Fitting a nanobody to a plasmid stabilization protein

We start with a nanobody of 117 residues that has no settled place on its target: the prediction cannot say with confidence how it sits. The target is a plasmid stabilization protein, or possibly one domain of it. All structures and outcomes here are computed predictions, and none has been tested by experiment.

Target sequence: MNTKTYRLTLTAEMHLKKAVRDTKERWGIAQARQYSAALLAGFQHIAENHEGFNSPHRDDLATGTGFLIHLVEHRYIAFQPYDKDTIIIIGIFHESMDMPNRLKELQHMTMHEIATIQRES

Starting design: QVQLVESGGGLVQPGGSLRLSCAASRSIGRFLTMGWYRQAPGKERESVASHFLDFEPEYADSVKGRFTISRDNAKNTVYLQMNSLKPEDTAVYYCTTASRSIGRTSWGQGTQVTVSS

Predicted starting complex, target first:
């Protein structure tokens, strides 16, 4: 049994819904369904394996934010360890987006949303 | 931790109906995905029905038109309505879900469905 898991901030959920909806509009429902399954599997993969990642350094994208970045299905997945078994998915961005500005905006929202998650726990 | 408990299985005659339930142990917020899987003896677990966000549900070809997946977010419960049951539907049925708050859940014990004359 694997105890590793992920949680999404409200902002990350909105990003996921938009990414999948955009894929549906551009490529149809079948592609969107496959894509959504791959993203969720990717979140679980990150939850289980992130401590062993030897990913390229991304200071230009994540410096000063405390976020970690991993690429899944043409999306940058921004996440943060929460406890020994849980990561928090904080943002999902198309690989062509202006990541530095998006990460800075996300930083302020994430602090609030993580505090909300802690209170719900 | 959140646990999912499947229920509603039983013995039923061909052509009968059953409604399976999958209840979460506490509120888990809005479901991101829901799925029902089944495993017959000696076979691998297979997907029966799935639903992601506000997309249309998807079903295995063998159950299309007979099974319907649904949910009640207020009760933290996912359902599988099974009509026109056939002996080939005999299996242990499992649910899985993911939500914003808990990620994907582990497999539970499942609920046995037996379709026999």
């Amino acid at each position: 049994m694997n105890t590793k898991t992920y949680r999404l901030t409200l902002t990350a959920e909105m990003h996921l819904k938009k990414a999948v909806r955009d894929t549906k509009e551009r490529w149809g429902i079948a592609q969107a369904r496959q894509y959504s399954a791959a993203l969720l599997a990717g979140f679980q993969h990150i939850a289980e394996n992130h401590e062993g990642f030897n990913s390229p350094h991304r200071d230009d994208l994540a410096t000063g934010t405390g976020f970690l970045i991993h690429l899944v299905e043409h999306r940058y997945i921004a996440f943060q360890p929460y406890d020994k078994d849980t990561i928090i998915i904080i943002g999902i961005f198309h690989e062509s987006m202006d990541m530095p500005n998006r990460l800075k905006e996300l930083q302020h929202m994430t602090m609030h949303e993580i505090a909300t998650i802690q209170r719900e726990s | 931790q959140v646990q999912l408990v499947e229920s509603g299985g039983g013995l039923v005659q061909p052509g009968g109906s059953l409604r399976l339930s999958c209840a979460a142990s506490r509120s888990i917020g809005r479901f991101l995905t829901m799925g029902w899987y089944r495993q017959a003896p000696g076979k691998e677990r297979e997907s029966v029905a799935s639903h992601f966000l506000d997309f249309e549900p998807e079903y295995a070809d063998s159950v299309k038109g007979r099974f319907t997946i649904s949910r009640d977010n207020a009760k933290n419960t996912v359902y599988l309505q099974m009509n026109s049951l056939k002996p080939e539907d005999t299996a242990v049925y499992y649910c899985t879900t993911a939500s914003r708050s808990i990620g994907r859940t582990s497999w539970g014990q499942g609920t046995q469905v037996t379709v026999s004359s």

Residues are numbered sequentially along each chain, without an antibody numbering scheme. Substitutions are always in the binder, and each design is built on and compared with the best so far, which we call the reference.

We begin in CDR3 with R104M. Here the substitution keeps predicted binding steady. It trades a positive charge for a flexible hydrophobic side chain, but the binder's placement is uncertain with either, so there are no dependable contacts to compare. We keep R104.

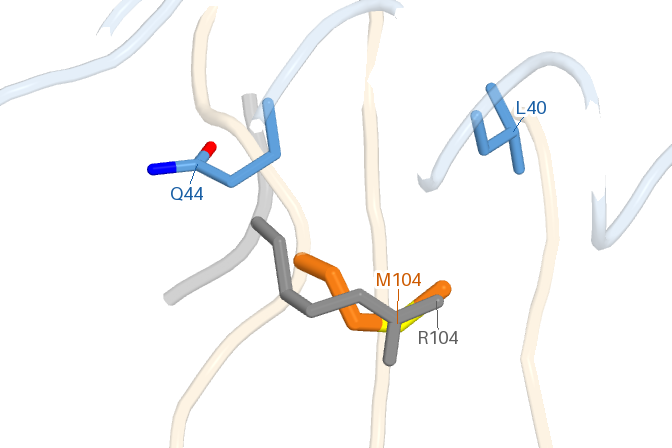
R104M near target L40 and Q44, with the old side chain in gray, the new one in orange and target residues in blue. Throughout, dashed lines are the polar contacts of just the one model drawn; the text follows the consensus of the predictions, so the two can differ.

The next design combines I102W and G103Y in the same loop. Think of this pair as a downgrade to predicted binding. Two large aromatic rings arrive side by side, and the loop gives up the backbone freedom of a glycine. Either could be costly, but with no trustworthy pose before or after, we cannot tell. Both are dropped.

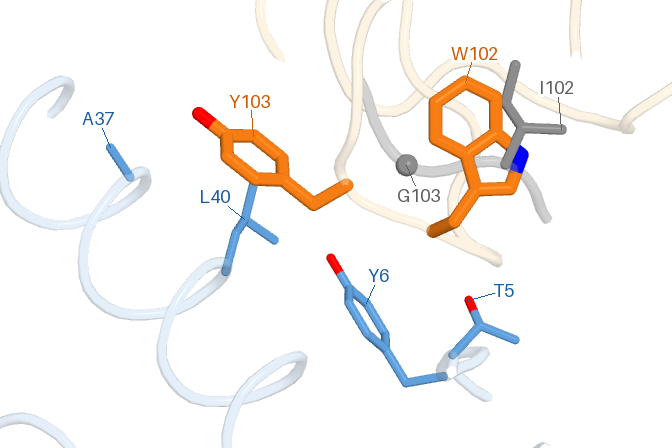
I102W and G103Y with target T5, Y6, A37 and L40, the old binder laid onto the new pose.

Now take S106R, at the end of CDR3. Once it is made, the binder is expected to grip the target about as tightly as the reference does. Arginine offers reach and charge that serine lacks, yet the pose stays unresolved. The starting design remains our reference.

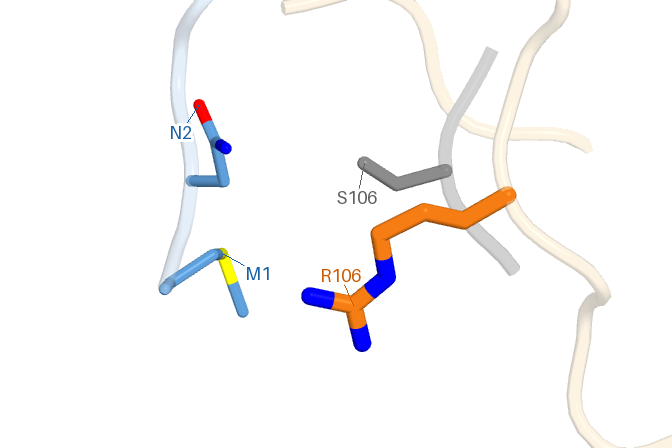
S106R with target M1 and N2.

We move to CDR2. F52I, applied to this binder, yields a tighter predicted binder of the target. For the first time we have a pose we can read, with binder I52 lightly brushing target R33 and S36 on a helix. Such light contact hardly explains the gain by itself. My inference is that the smaller, still hydrophobic side chain lets the loop settle where the ring did not fit. F52I enters the reference.

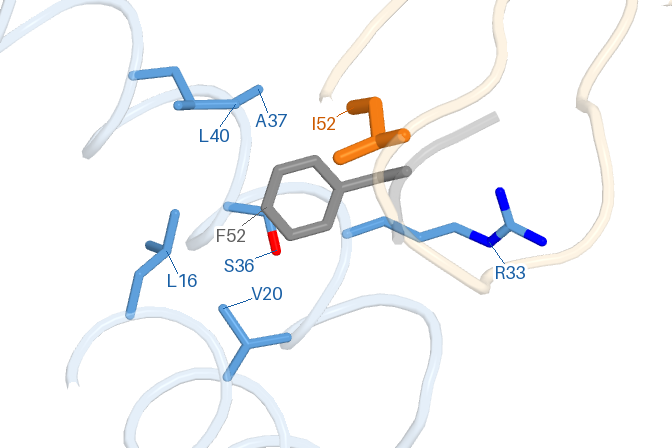
F52I with target L16, V20, R33, S36, A37 and L40.

Further along CDR2 come F55W and E56F. Carrying both, the binder forms a predicted interaction that is weaker than that of the reference. Binder F55 had rested against target V20, K24, I29 and A32, while the backbone of binder E56 hydrogen-bonded to target R33. With the larger rings, the pose becomes uncertain again. Crowding is plausible, though we cannot assign it to either substitution. We keep neither.

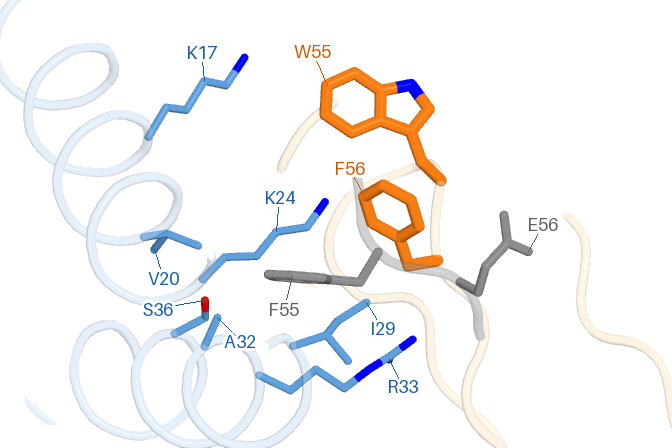
F55W and E56F laid onto the earlier design's pose, with target K17, V20, K24, I29, A32, R33 and S36.

Pairing E56Y in CDR2 with S101T in CDR3 makes predicted binding weaker. In the reference, binder E56 has its backbone bond to target R33, and binder S101 hydrogen-bonds to target E120 and, through its backbone, to target R7. The new design cannot be placed reliably. Threonine keeps the hydroxyl but adds a branch near the backbone, and tyrosine adds bulk, so either might disturb its loop. The reference stands.

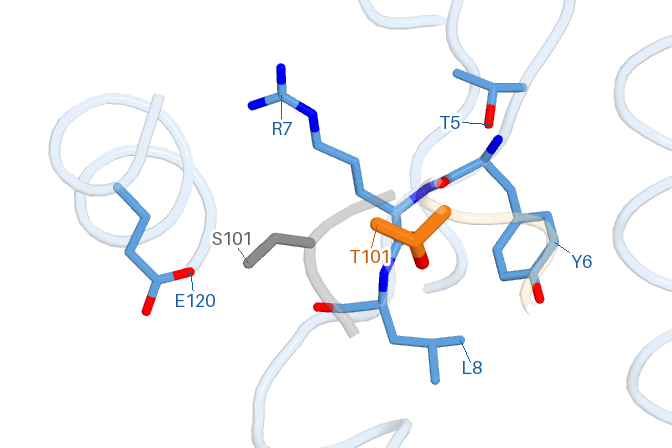
S101T laid onto the earlier design's pose, with target T5, Y6, R7, L8 and E120.

Next we try L32H in CDR1 with E58Y in CDR2. Here the pair lowers predicted binding sharply, and the pose is no longer dependable. Binder L32 had made glancing contact with target L8, E13 and L40, and binder E58 had lain against target R33 in a salt bridge. Histidine brings polarity near two leucines, and tyrosine removes the arginine's charge partner. Both are reasonable suspects, and both are discarded.

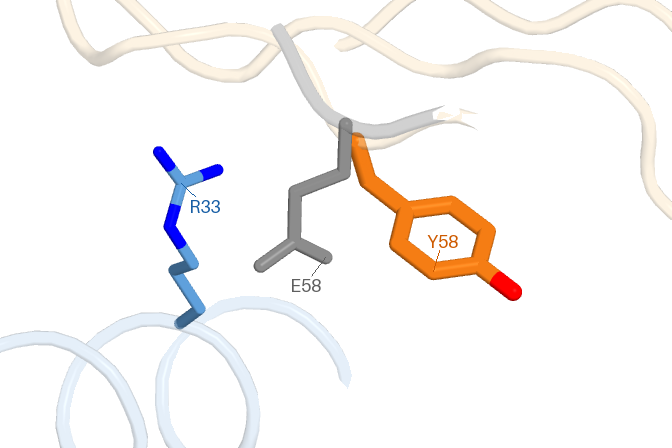
E58Y laid onto the earlier design's pose, with target R33.

Then comes I52S together with S101T. Think of these as a large downgrade to predicted binding. The light touch of binder I52 on target R33 and S36, and the bonds from binder S101 to target R7 and E120, give way to an uncertain pose. Serine may be too small and polar for position 52. But S101T has now appeared in two weaker designs and never alone, so we cannot divide the blame. We keep the reference.

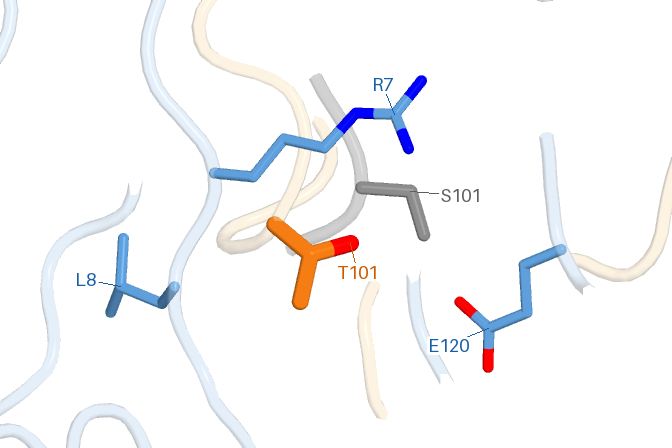
S101T with target R7, L8 and E120.

Now consider T33K in CDR1 with E56I in CDR2. Once these are made, the binder should, by prediction, hold the target about as tightly as the reference does. Binder T33 had grazed target L40, whereas the lysine finds no lasting partner. Binder I56 exchanges the backbone bond to target R33 for side-chain contact with target V20, A32 and R33. The pose shifts, binder L53 meets target L16, and the backbone of binder P57 takes up a bond to target R33. Gains and losses seem to cancel, and the pair is not carried forward.

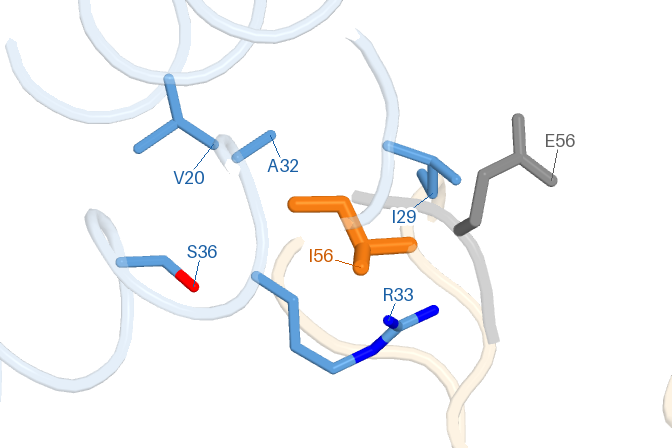
E56I with target V20, I29, A32, R33 and S36, the old binder laid onto the new pose.

Back in CDR3, I102F yields a binder predicted to be about equivalent to the reference. The isoleucine skims target T5 and Y6, and the phenylalanine skims target Y6 and R7. Neither is well buried against this stretch of strand, which may be why a larger hydrophobic surface earns nothing. I102 stays.

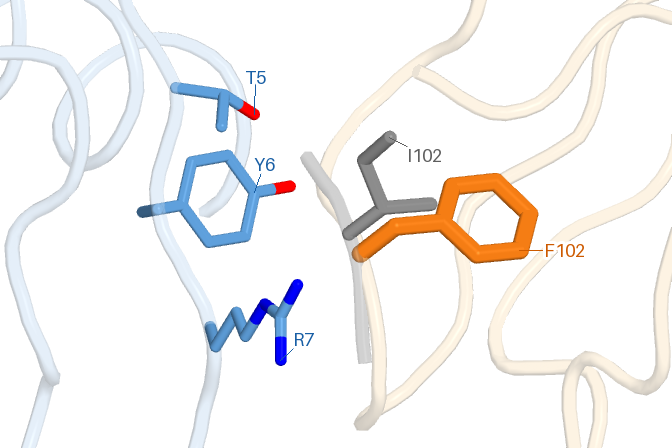
I102F with target T5, Y6 and R7.

Our next design joins F55L in CDR2 to S101N in CDR3. Carrying these, the binder forms a predicted interaction that is far stronger than that of the reference. Binder L55 keeps the contacts with target V20, K24 and A32, and now leans on target R33 in place of I29. Binder N101 loses the bond to target E120, but lies against target R7 and hydrogen-bonds to it. Elsewhere, binder L53 meets target L16, binder E56 meets target I29, and binder R104 bonds to the backbone of target N2.

Leucine may nestle between the helices more easily than a rigid ring, and asparagine's amide is a good partner for arginine. The extra contacts suggest that both loops seat better, but neither substitution is tested alone, so the credit goes to the pair. Both join the reference.

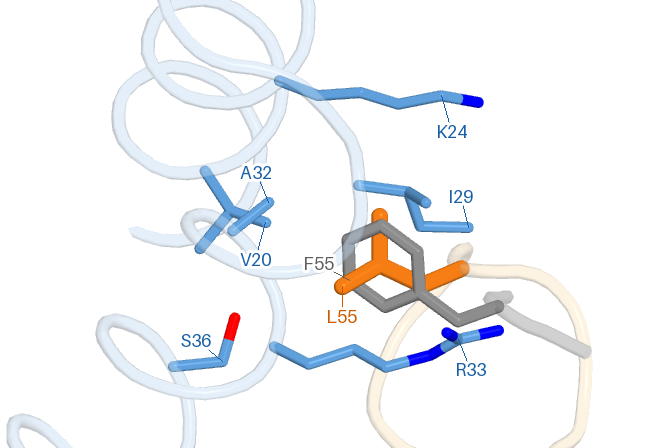
F55L with target V20, K24, I29, A32, R33 and S36.

In CDR1, R30S makes predicted binding stronger. Binder R30 had formed a salt bridge with target E13, but it also held its positive charge close to target K17. Serine still hydrogen-bonds to E13 and carries no charge. Relief of that repulsion probably outweighs the lost salt bridge, along with a bond from binder R100 to the backbone of target L8 that drops out in this comparison. A salt bridge has to be judged together with its neighbors. We carry R30S forward.

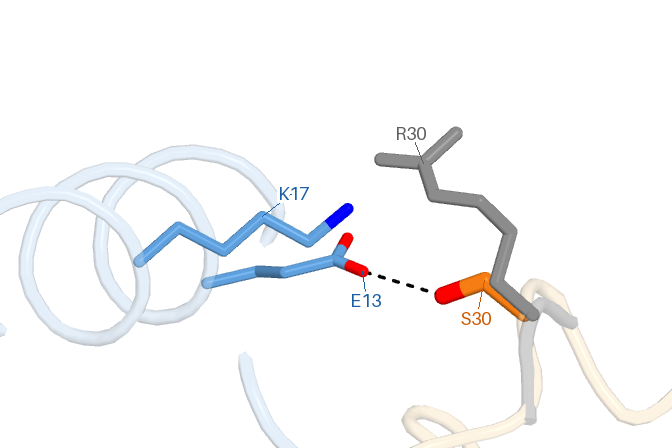
R30S with target E13 and K17.

Nearby in CDR1 is I28L. Here the substitution leaves predicted binding about level. Neither isomer makes sustained contact with the target. Binder L32 does pick up a contact with target Y6, but without an overall gain, so we retain I28.

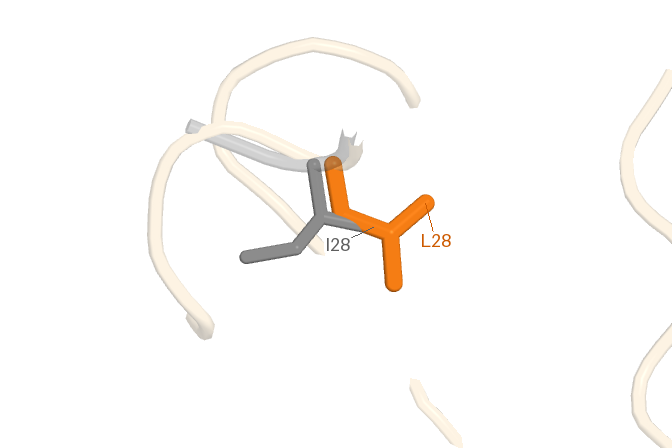
I28L, with no target residue close enough to be drawn.

We return to CDR3 for T105Q. Think of it as neutral for predicted binding. Glutamine is longer than threonine and offers more hydrogen-bonding options, but neither residue engages the target. The reference is unchanged.

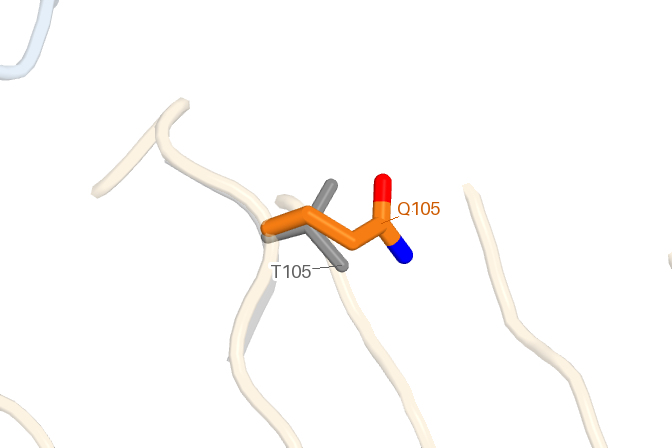
T105Q, with no target residue near enough to show.

At the same position we try T105P. Once it is made, the modelled grip on the target is about as tight as the reference's. Proline restricts the backbone and, like threonine, has no stable target contact. The position appears tolerant, and we keep T105.

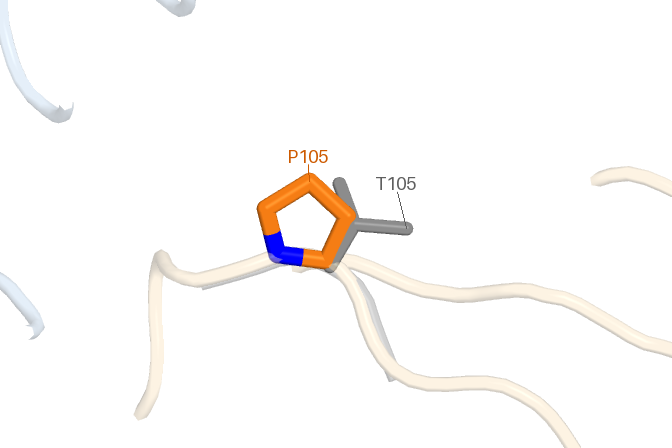
T105P, with no target residue within drawing range.

M34T, applied at the edge of CDR1, yields a binder comparable to the reference in predicted affinity. The new side chain is shorter and more polar, but neither version holds a contact with the target, which fits the lack of change. M34 stays.

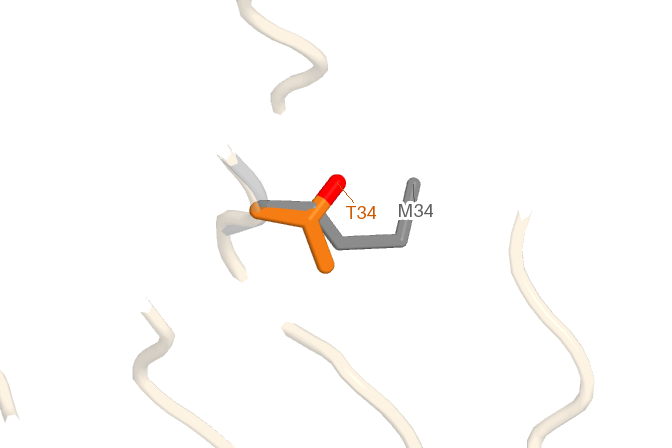
M34T, with no target residue close enough to appear.

The best design overall therefore carries R30S, F52I, F55L and S101N. It is predicted to bind far better than the start, and its modelled interface is confident.

Final design: QVQLVESGGGLVQPGGSLRLSCAASRSIGSFLTMGWYRQAPGKERESVASHILDLEPEYADSVKGRFTISRDNAKNTVYLQMNSLKPEDTAVYYCTTASRNIGRTSWGQGTQVTVSS

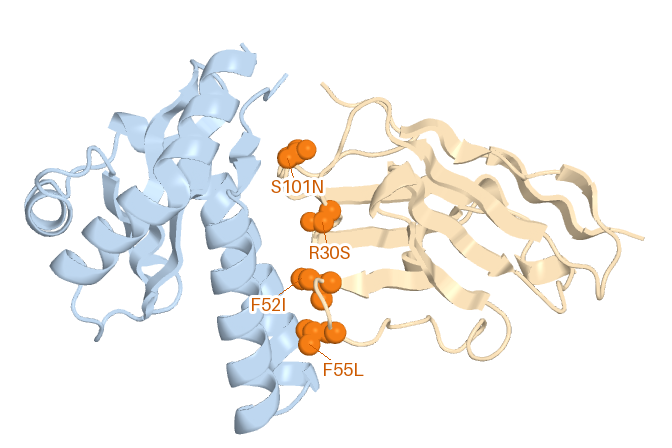
The whole final complex, with the target in pale blue, the binder in pale orange and side chains that differ from the start as orange spheres.

So what does this target want? On its helices, the predictions favor medium-sized aliphatic side chains. Binder I52 sits against target S36, A37 and L40, with binder L32 also on L40. Binder L53 covers target L16 and V20, and binder L55 fits among target V20, K24, I29, A32 and R33. Around these, they favor matched charges: binder D54 with target K17, binder E58 with target R33, and binder R100 with target E13. The backbone of binder E56 also holds target R33, and a small, neutral hydrogen-bonding residue suits binder position 30, beside target E13.

Along the target's N-terminal strand, the favored design relies largely on backbone hydrogen bonds, from binder G103 to target T5 and Y6, and from binder R104 to target T5. Binder R100 also pairs with target L8 in the final model, although that bond is not seen consistently. Binder N101 supplies a polar partner for target R7, and binder R104 rests against target T5 and Q44.

The predictions argue against phenylalanine at binder position 52 and against a positive charge at position 30, next to target K17. More tentatively, because these changes come only in pairs, they discourage larger aromatics at binder positions 55, 56 and 103, polar residues at 32 and 52, threonine at 101, and removing the acid at 58. The substitutions tried at binder positions 28, 34 and 105, away from the target, offer no predicted gain.